# Designing a Minibinder for ZapA

The target is the cell division protein ZapA from Bacillota.

Target sequence: MVSRKKEIAKVAVEIFGEKYVIKGPEDPDYIQLLADRVDQKMHELSIKCPNLSVSKLAVLTAINLADELSKLQEDYDHLVNLLEEKKRLGSLEAEMGPRLRQSQAT

Starting binder sequence: SSLEEDIEDFIEMFENSIDKLESGPNEDLLEQWSQVFFGESADKKDVIAALRRAIKILRKLLRELRNS

Modelled complex:
């Protein structure tokens, strides 16, 4: 299937009662999905932290999303380190195994 | 600016929250930030770590805004 790419889209979205036009090369449905996710997060946080202005609520939402991304990045880095250590140990065992067996045979 | 002021206000709020949590029991404050950062109850150590990460993010953002 051949996908169309690199069209500049203008997408009208609504986030926490405010309307925006987002311009970019992304699929319009994806831009709408992102806007809906931000809107949902802002509503959730407004319940947990009542009495924030809309601008402060937007900042808190950005902080919350950045923290989630930072935790995911940390998990990714940890996983990469475990895989590299596993490869290093496997390579060491393969290199030493034949040498050790030959030495013991003599 | 209004964005800079909001960022500064959050840094102060988070610093004050850490100080309160480290000074003694504060179950309401702990539960509030647990729900914000974890979506569930979390222990004090994890909530303080989340508040510190948020401050670090905000301080970096503030530097970028001032240097632009």
């Amino acid at each position: 299937m051949v996908s169309r790419k690199k069209e500049i889209a203008k997408v009208a979205v609504e986030i926490f009662g405010e309307k925006y036009v987002i311009k970019g090369p992304e699929d319009p449905d994806y831009i709408q999905l992102l806007a809906d996710r931000v809107d949902q997060k802002m509503h959730e946080l407004s319940i947990k932290c009542p009495n924030l202005s809309v601008s402060k609520l937007a900042v808190l939402t950005a902080i919350n999303l950045a923290d989630e991304l930072s935790k995911l990045q940390e998990d990714y880095d940890h996983l990469v380190n475990l895989l590299e250590e596993k490869k290093r140990l496997g390579s060491l065992e393969a290199e030493m195994g034949p040498r050790l067996r030959q030495s013991q045979a003599t | 600016s209004s964005l800079e002021e909001d960022i500064e206000d959050f840094i102060e709020m988070f610093e004050n929250s850490i100080d309160k949590l480290e000074s003694g029991p504060n179950e309401d404050l702990l539960e509030q930030w647990s729900q914000v950062f974890f979506g569930e109850s979390a222990d004090k150590k994890d909530v303080i770590a989340a508040l510190r990460r948020a401050i670090k993010i905000l301080r970096k953002l503030l530097r970028e805004l001032r240097n632009s």

All structures and binding effects described here are computer predictions, not laboratory measurements.

## Step 1

Problem: Leu58, in binder helix 3, packs against target Ile63. What does Leu58Ala do?

Solution: The variant scores above the starting design and becomes the parent. Ala58 only grazes Ile63, but binder Ile57 gains packing against target Ile63 and Asp67. The smaller side chain may let the helix settle closer.

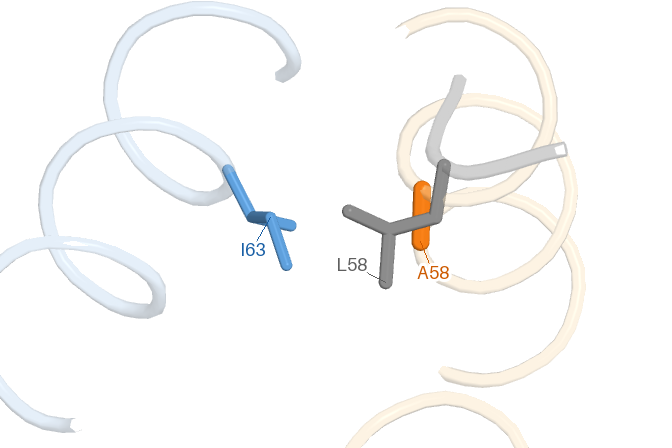
Leu58Ala beside target Ile63, with the old side chain gray, the new one orange and target residues blue. Dashes in these pictures mark polar contacts in a single prediction; the description keeps to bonds found in a majority of the models.

## Step 2

Problem: In binder helix 3, Arg53 forms a salt bridge with target Asp67 near the like-charged Lys71, and Ile57 packs against target Ile63, Ala66 and Asp67. How do Arg53Tyr and Ile57Lys fare together?

Solution: The pair scores far below the parent and is dropped. No reliable binding arrangement emerges. Losing either the salt bridge or the nonpolar packing could be responsible.

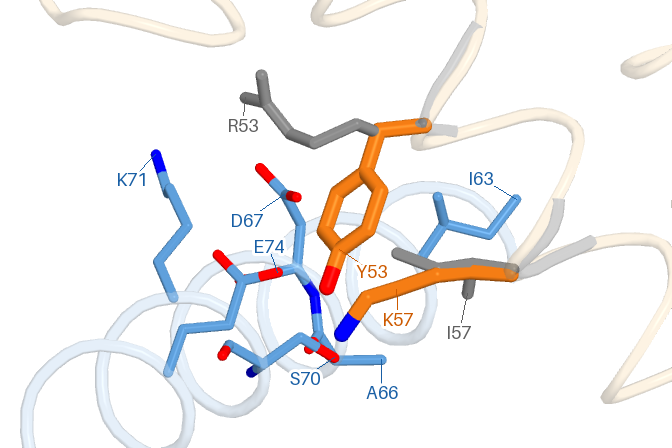
Arg53Tyr and Ile57Lys, overlaid on the parent's pose, near target Ile63, Asp67 and Lys71.

## Step 3

Problem: Phe37, in binder helix 2, brushes target Asn64, Asp67 and Lys71. What if Phe37Leu accompanies Arg53Tyr?

Solution: This is a far poorer predicted binder, with uncertain placement, so the parent stays. Suspicion falls on the recurring Tyr53, which cannot form a salt bridge, though it is never tested alone.

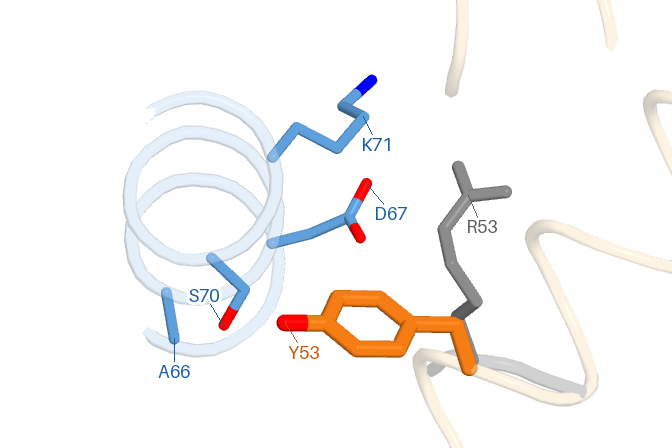
Arg53Tyr, overlaid on the parent's pose, near target Asp67 and Lys71.

## Step 4

Problem: Ile7, in binder helix 1, packs against target Val59, while Leu61, in helix 3, grazes target Ile63. What follows from Ile7Arg with Leu61Asp?

Solution: The variant is far inferior by the score and is discarded. Its position on ZapA is unresolved. Both mutations put charge beside nonpolar surface, where shedding water is probably costly.

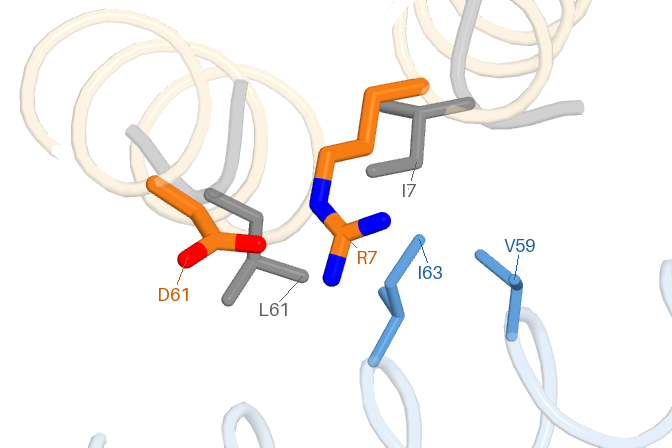
Ile7Arg and Leu61Asp near target Val59 and Ile63.

## Step 5

Problem: Binder Ala54, in helix 3, lightly touches target Ile63, and Ile57 rests on target Ile63, Ala66 and Asp67. How does Ala54Pro with Ile57Leu compare?

Solution: It scores far below the parent, which is kept. No dependable pose is found. Proline may disrupt the helix, although Leu57 could also contribute.

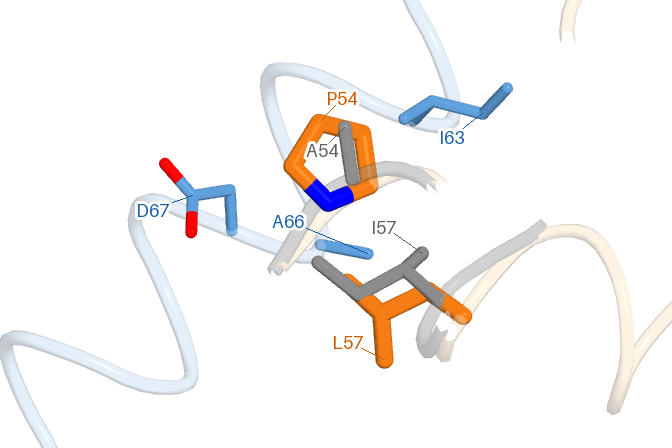
Ala54Pro and Ile57Leu near target Ile63, Ala66 and Asp67.

## Step 6

Problem: Binder Arg53 pairs with target Asp67. What is the effect of Arg53Lys, which retains the positive charge?

Solution: The result is a much poorer predicted binder, and arginine stays. Yet Lys53 forms salt bridges with target Asp67 and Glu74 and a hydrogen bond with Ser70, while binder Phe37 gains a backbone hydrogen bond with target Lys71. These contacts do not explain the drop, but charge alone appears insufficient.

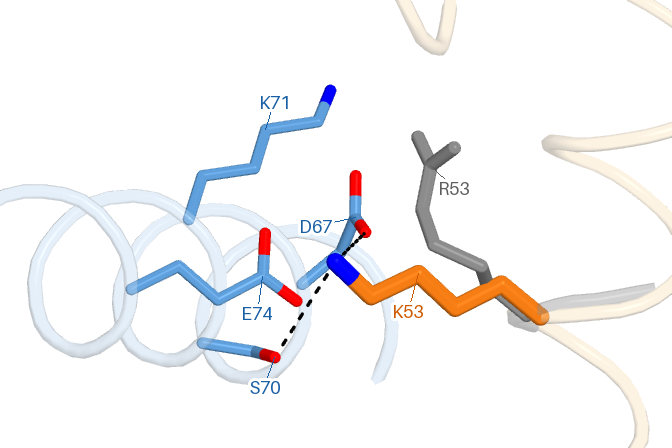
Arg53Lys near target Asp67, Ser70, Lys71 and Glu74.

## Step 7

Problem: Binder Leu61 makes only glancing contact with target Ile63. How does Leu61His fare?

Solution: By the score it is far inferior, so leucine remains. His61 grazes target Ala66 instead. So small a contact change explains little, though a polar ring may suit this nonpolar spot poorly.

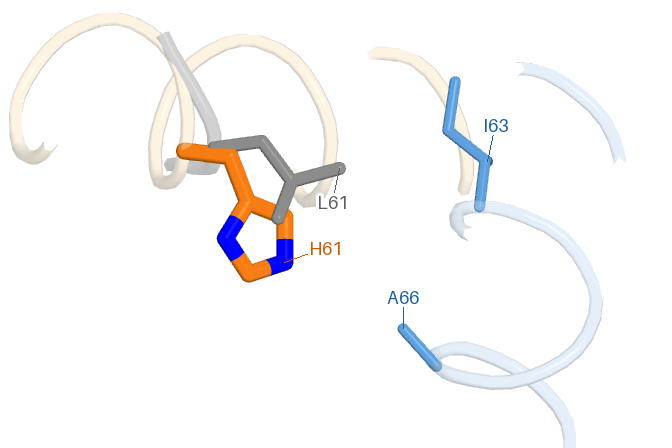
Leu61His near target Ile63 and Ala66.

## Step 8

Problem: In binder helix 1, Asp6 hydrogen-bonds to target Ser55 and both packs and forms a salt bridge with Lys56. Binder Ile7 and Leu61 meet target Val59 and Ile63, respectively. What do Asp6Gln, Ile7Met and Leu61Lys do together?

Solution: The trio scores far below the parent and is set aside. It cannot be placed with confidence. Removing the acid or putting a charge at position 61 might each hurt.

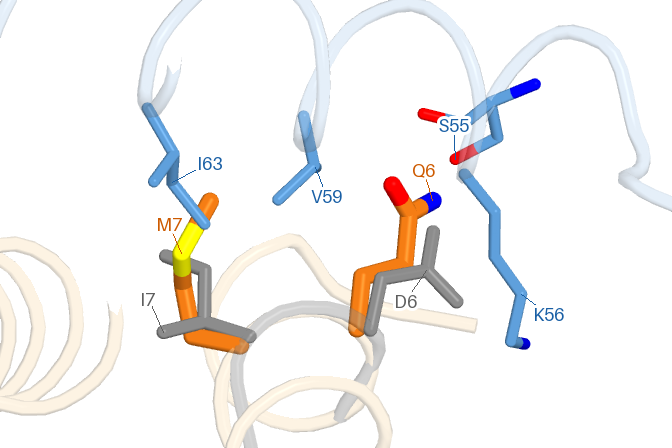
Asp6Gln and Ile7Met, overlaid on the parent's pose, near target Ser55, Lys56 and Val59.

## Step 9

Problem: Binder Asp19, in helix 1, has no stable target contact. Gln32, in helix 2, packs against Cys49 in a target loop, and Ile57 against target Ile63, Ala66 and Asp67. What comes of Asp19Ala, Gln32Met and Ile57His?

Solution: This is a better predicted binder and the new parent. His57 gives up Ile63, keeps its other packing and hydrogen-bonds to Asp67. Met32 stays on Cys49, Ala19 has no steady partner, and binder Phe37 gains a backbone hydrogen bond with target Lys71. Histidine plausibly suits the acid and methionine the nonpolar cysteine, but credit cannot be divided.

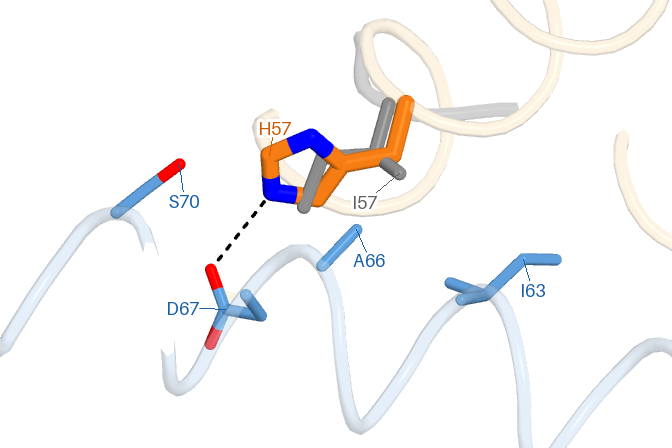
Ile57His near target Ile63, Ala66 and Asp67.

## Step 10

Problem: Phe10, in binder helix 1, packs against target Leu52, Lys56, Val59 and Leu60. Binder Leu61 skims target Ala62 and Ile63. How do Phe10Ile and Leu61Met fare together?

Solution: Superior by the score, the pair is carried forward. Ile10 keeps only Lys56 and Val59, while Met61 packs against Ile63. Flexible, nonpolar methionine may fit that surface better, or isoleucine may relieve crowding.

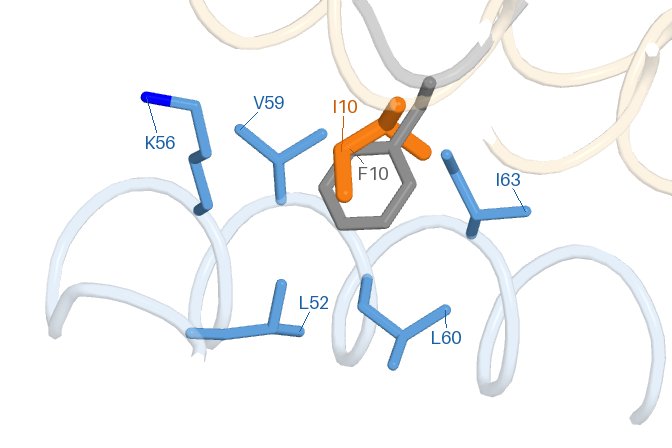
Phe10Ile near target Leu52, Lys56, Val59 and Leu60.

## Step 11

Problem: Binder Asp6 engages target Ser55 and Lys56. In helix 2, Gln35 packs against target Lys48 with a backbone hydrogen bond, and Phe37 brushes target Asn64, Asp67 and Lys71. What do Asp6Asn, Gln35Lys and Phe37Leu do?

Solution: They score below the parent and are dropped. Asn6 packs against and hydrogen-bonds to Lys56, but loses the salt bridge and the Ser55 bond. Lys35 keeps glutamine's contacts, and Leu37 remains marginal. The lost acid is a plausible cause, as is repulsion between Lys35 and target Lys48.

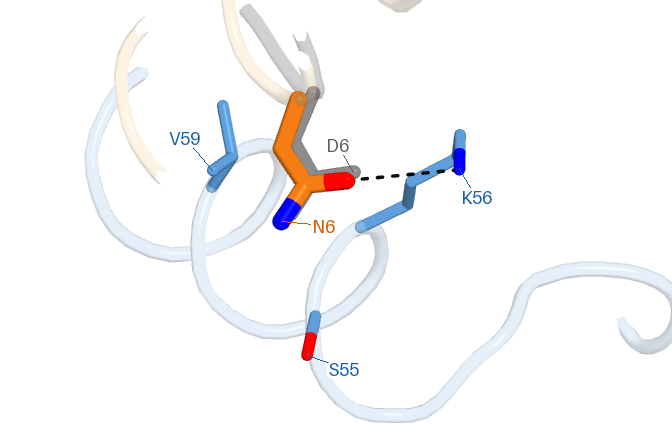
Asp6Asn near target Ser55 and Lys56.

## Step 12

Problem: Binder Ala54 grazes target Ile63, while His57 packs against target Ala66 and Asp67 and hydrogen-bonds to the latter. How does Ala54Gly with His57Phe compare?

Solution: It scores about level with the parent, which stays. Gly54 still grazes Ile63, and Phe57 packs against Ile63 and Ala66. Nonpolar packing may offset the lost hydrogen bond.

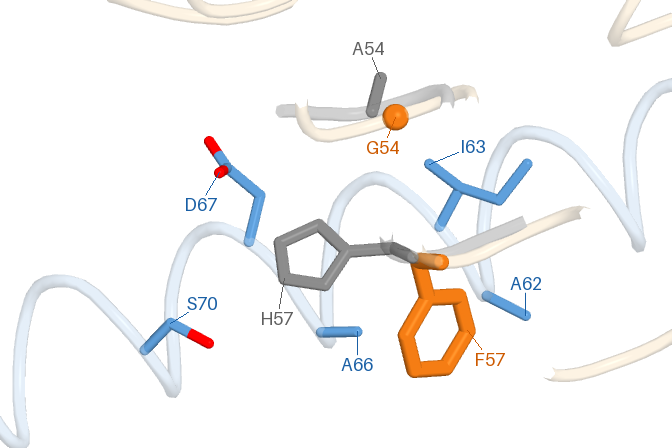
Ala54Gly and His57Phe near target Ile63, Ala66 and Asp67.

## Step 13

Problem: Met13, in binder helix 1, just reaches Leu52 in a target loop. What does Met13Lys do?

Solution: The score hardly moves, and methionine is kept. Lys13 packs against Leu52, perhaps using its hydrocarbon stem while its charge stays in water.

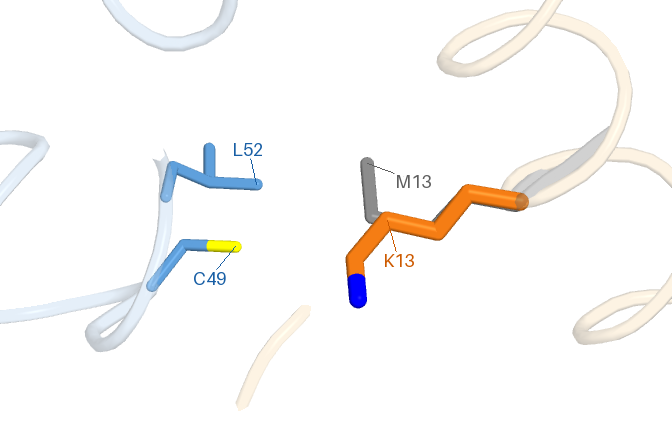
Met13Lys near target Cys49 and Leu52.

## Step 14

Problem: In binder helix 1, Asp9 packs and forms a salt bridge with target Lys56, and Phe14 rests on target Leu60 and Ile63. Binder Ala54 grazes Ile63. What follows from Asp9Phe, Phe14Leu and Ala54Leu?

Solution: The variant is a poorer predicted binder and is discarded. Phe9 keeps only the packing, Leu14 loses steady contact, and Leu54 packs against target Ile63 and Asp67. Some packing is gained elsewhere, but binder Ile7 leaves target Val59, His57 leaves target Ala66, and Val36 loses its backbone hydrogen bond with target Asn64. Any of the mutations could have shifted the fit.

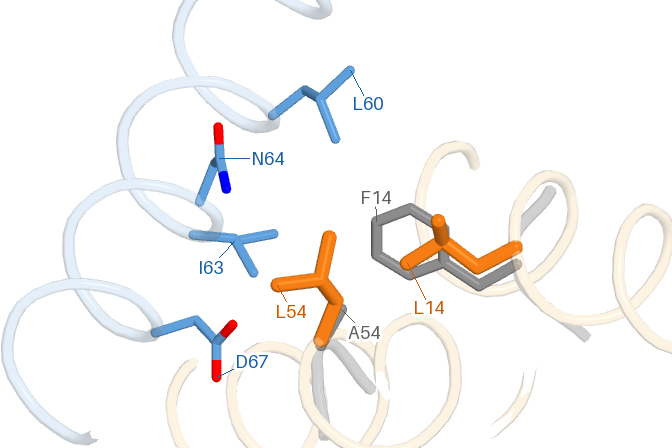
Phe14Leu and Ala54Leu near target Leu60, Ile63 and Asp67.

## Step 15

Problem: Gly39, in a binder loop, lightly contacts target Lys48. What is the effect of Gly39Asp?

Solution: Variant and parent score about the same, so glycine stays. Asp39 forms a salt bridge with Lys48, but a pair probably exposed to water may add little.

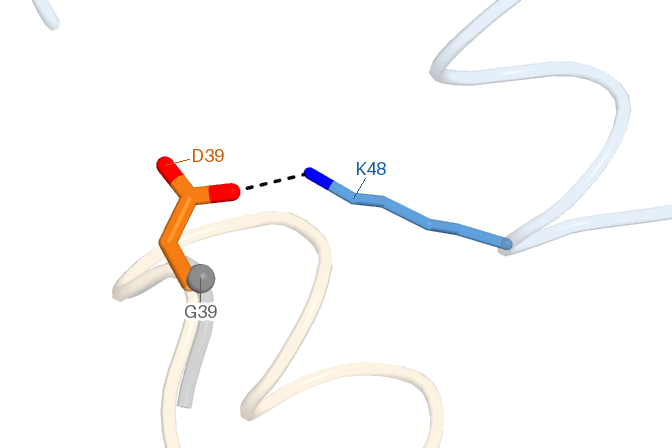
Gly39Asp beside target Lys48.

## Step 16

Problem: Binder Asp9 pairs with target Lys56, and Ala54 grazes target Ile63. How do Asp9Lys and Ala54Leu fare?

Solution: They score far below the parent and are dropped. Lys9 packs against Lys56 without a salt bridge, and Leu54 against target Ile63 and Asp67. Binder Asp6 and Trp33 gain packing on target Ser55 and Cys49, respectively, but Val36 again loses its bond to target Asn64. Charge repulsion may explain the steeper drop than in step 14, and leucine's bulk may contribute to both.

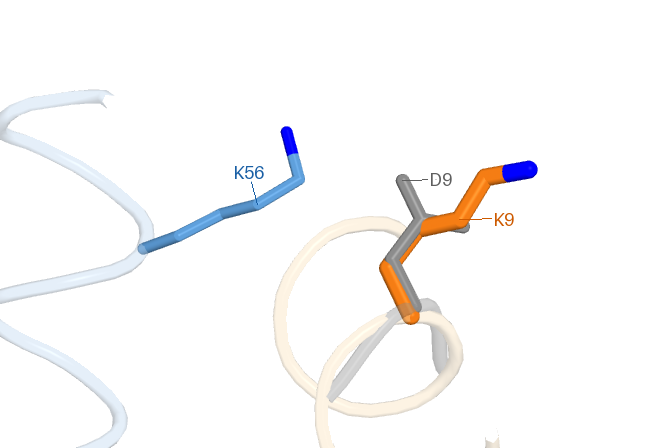
Asp9Lys beside target Lys56.

## Step 17

Problem: Binder Met32 packs against target Cys49. What does Met32Phe do?

Solution: It is inferior by the score, and methionine remains. Phe32 still packs against Cys49, but binder Ile10 loses contact with target Lys56. The rigid ring may nudge the binder out of position.

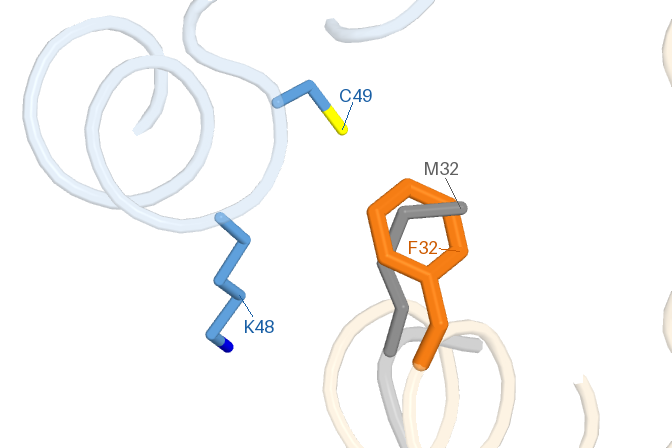
Met32Phe near target Lys48 and Cys49.

## What ZapA wants from a binder

The best design comes from step 10 and carries Phe10Ile, Asp19Ala, Gln32Met, Ile57His, Leu58Ala and Leu61Met. It is a far better predicted binder than the start, with a confidently modelled interface.

Final binder sequence: SSLEEDIEDIIEMFENSIAKLESGPNEDLLEMWSQVFFGESADKKDVIAALRRAIKHARKMLRELRNS

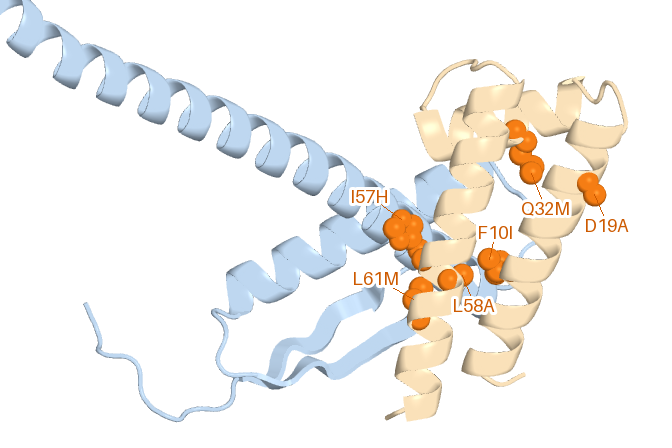
The final complex, with the target pale blue, the binder pale orange and side chains that differ from the start as orange spheres.

The predictions favor nonpolar side chains against target Val59, Leu60 and Ile63, supplied by binder Ile7, Ile10, Phe14, a small Ala58 and Met61. In helix 2, flexible Met32 suits target Cys49, while Gln35 and Val36 make backbone hydrogen bonds with target Lys48 and Asn64.

Around this core, they favor acids at binder positions 6 and 9 facing target Lys56, and arginine at 53 facing target Asp67. Position 57 appears to accept histidine or phenylalanine.

They argue against lysine at 53, histidine at 61 and phenylalanine at 32. With less certainty, because the mutations came in groups, they also discourage charge at 7 or 61, lysine at 9, tyrosine at 53, and proline or leucine at 54. Added contacts at 13 and 39 bring no clear predicted gain.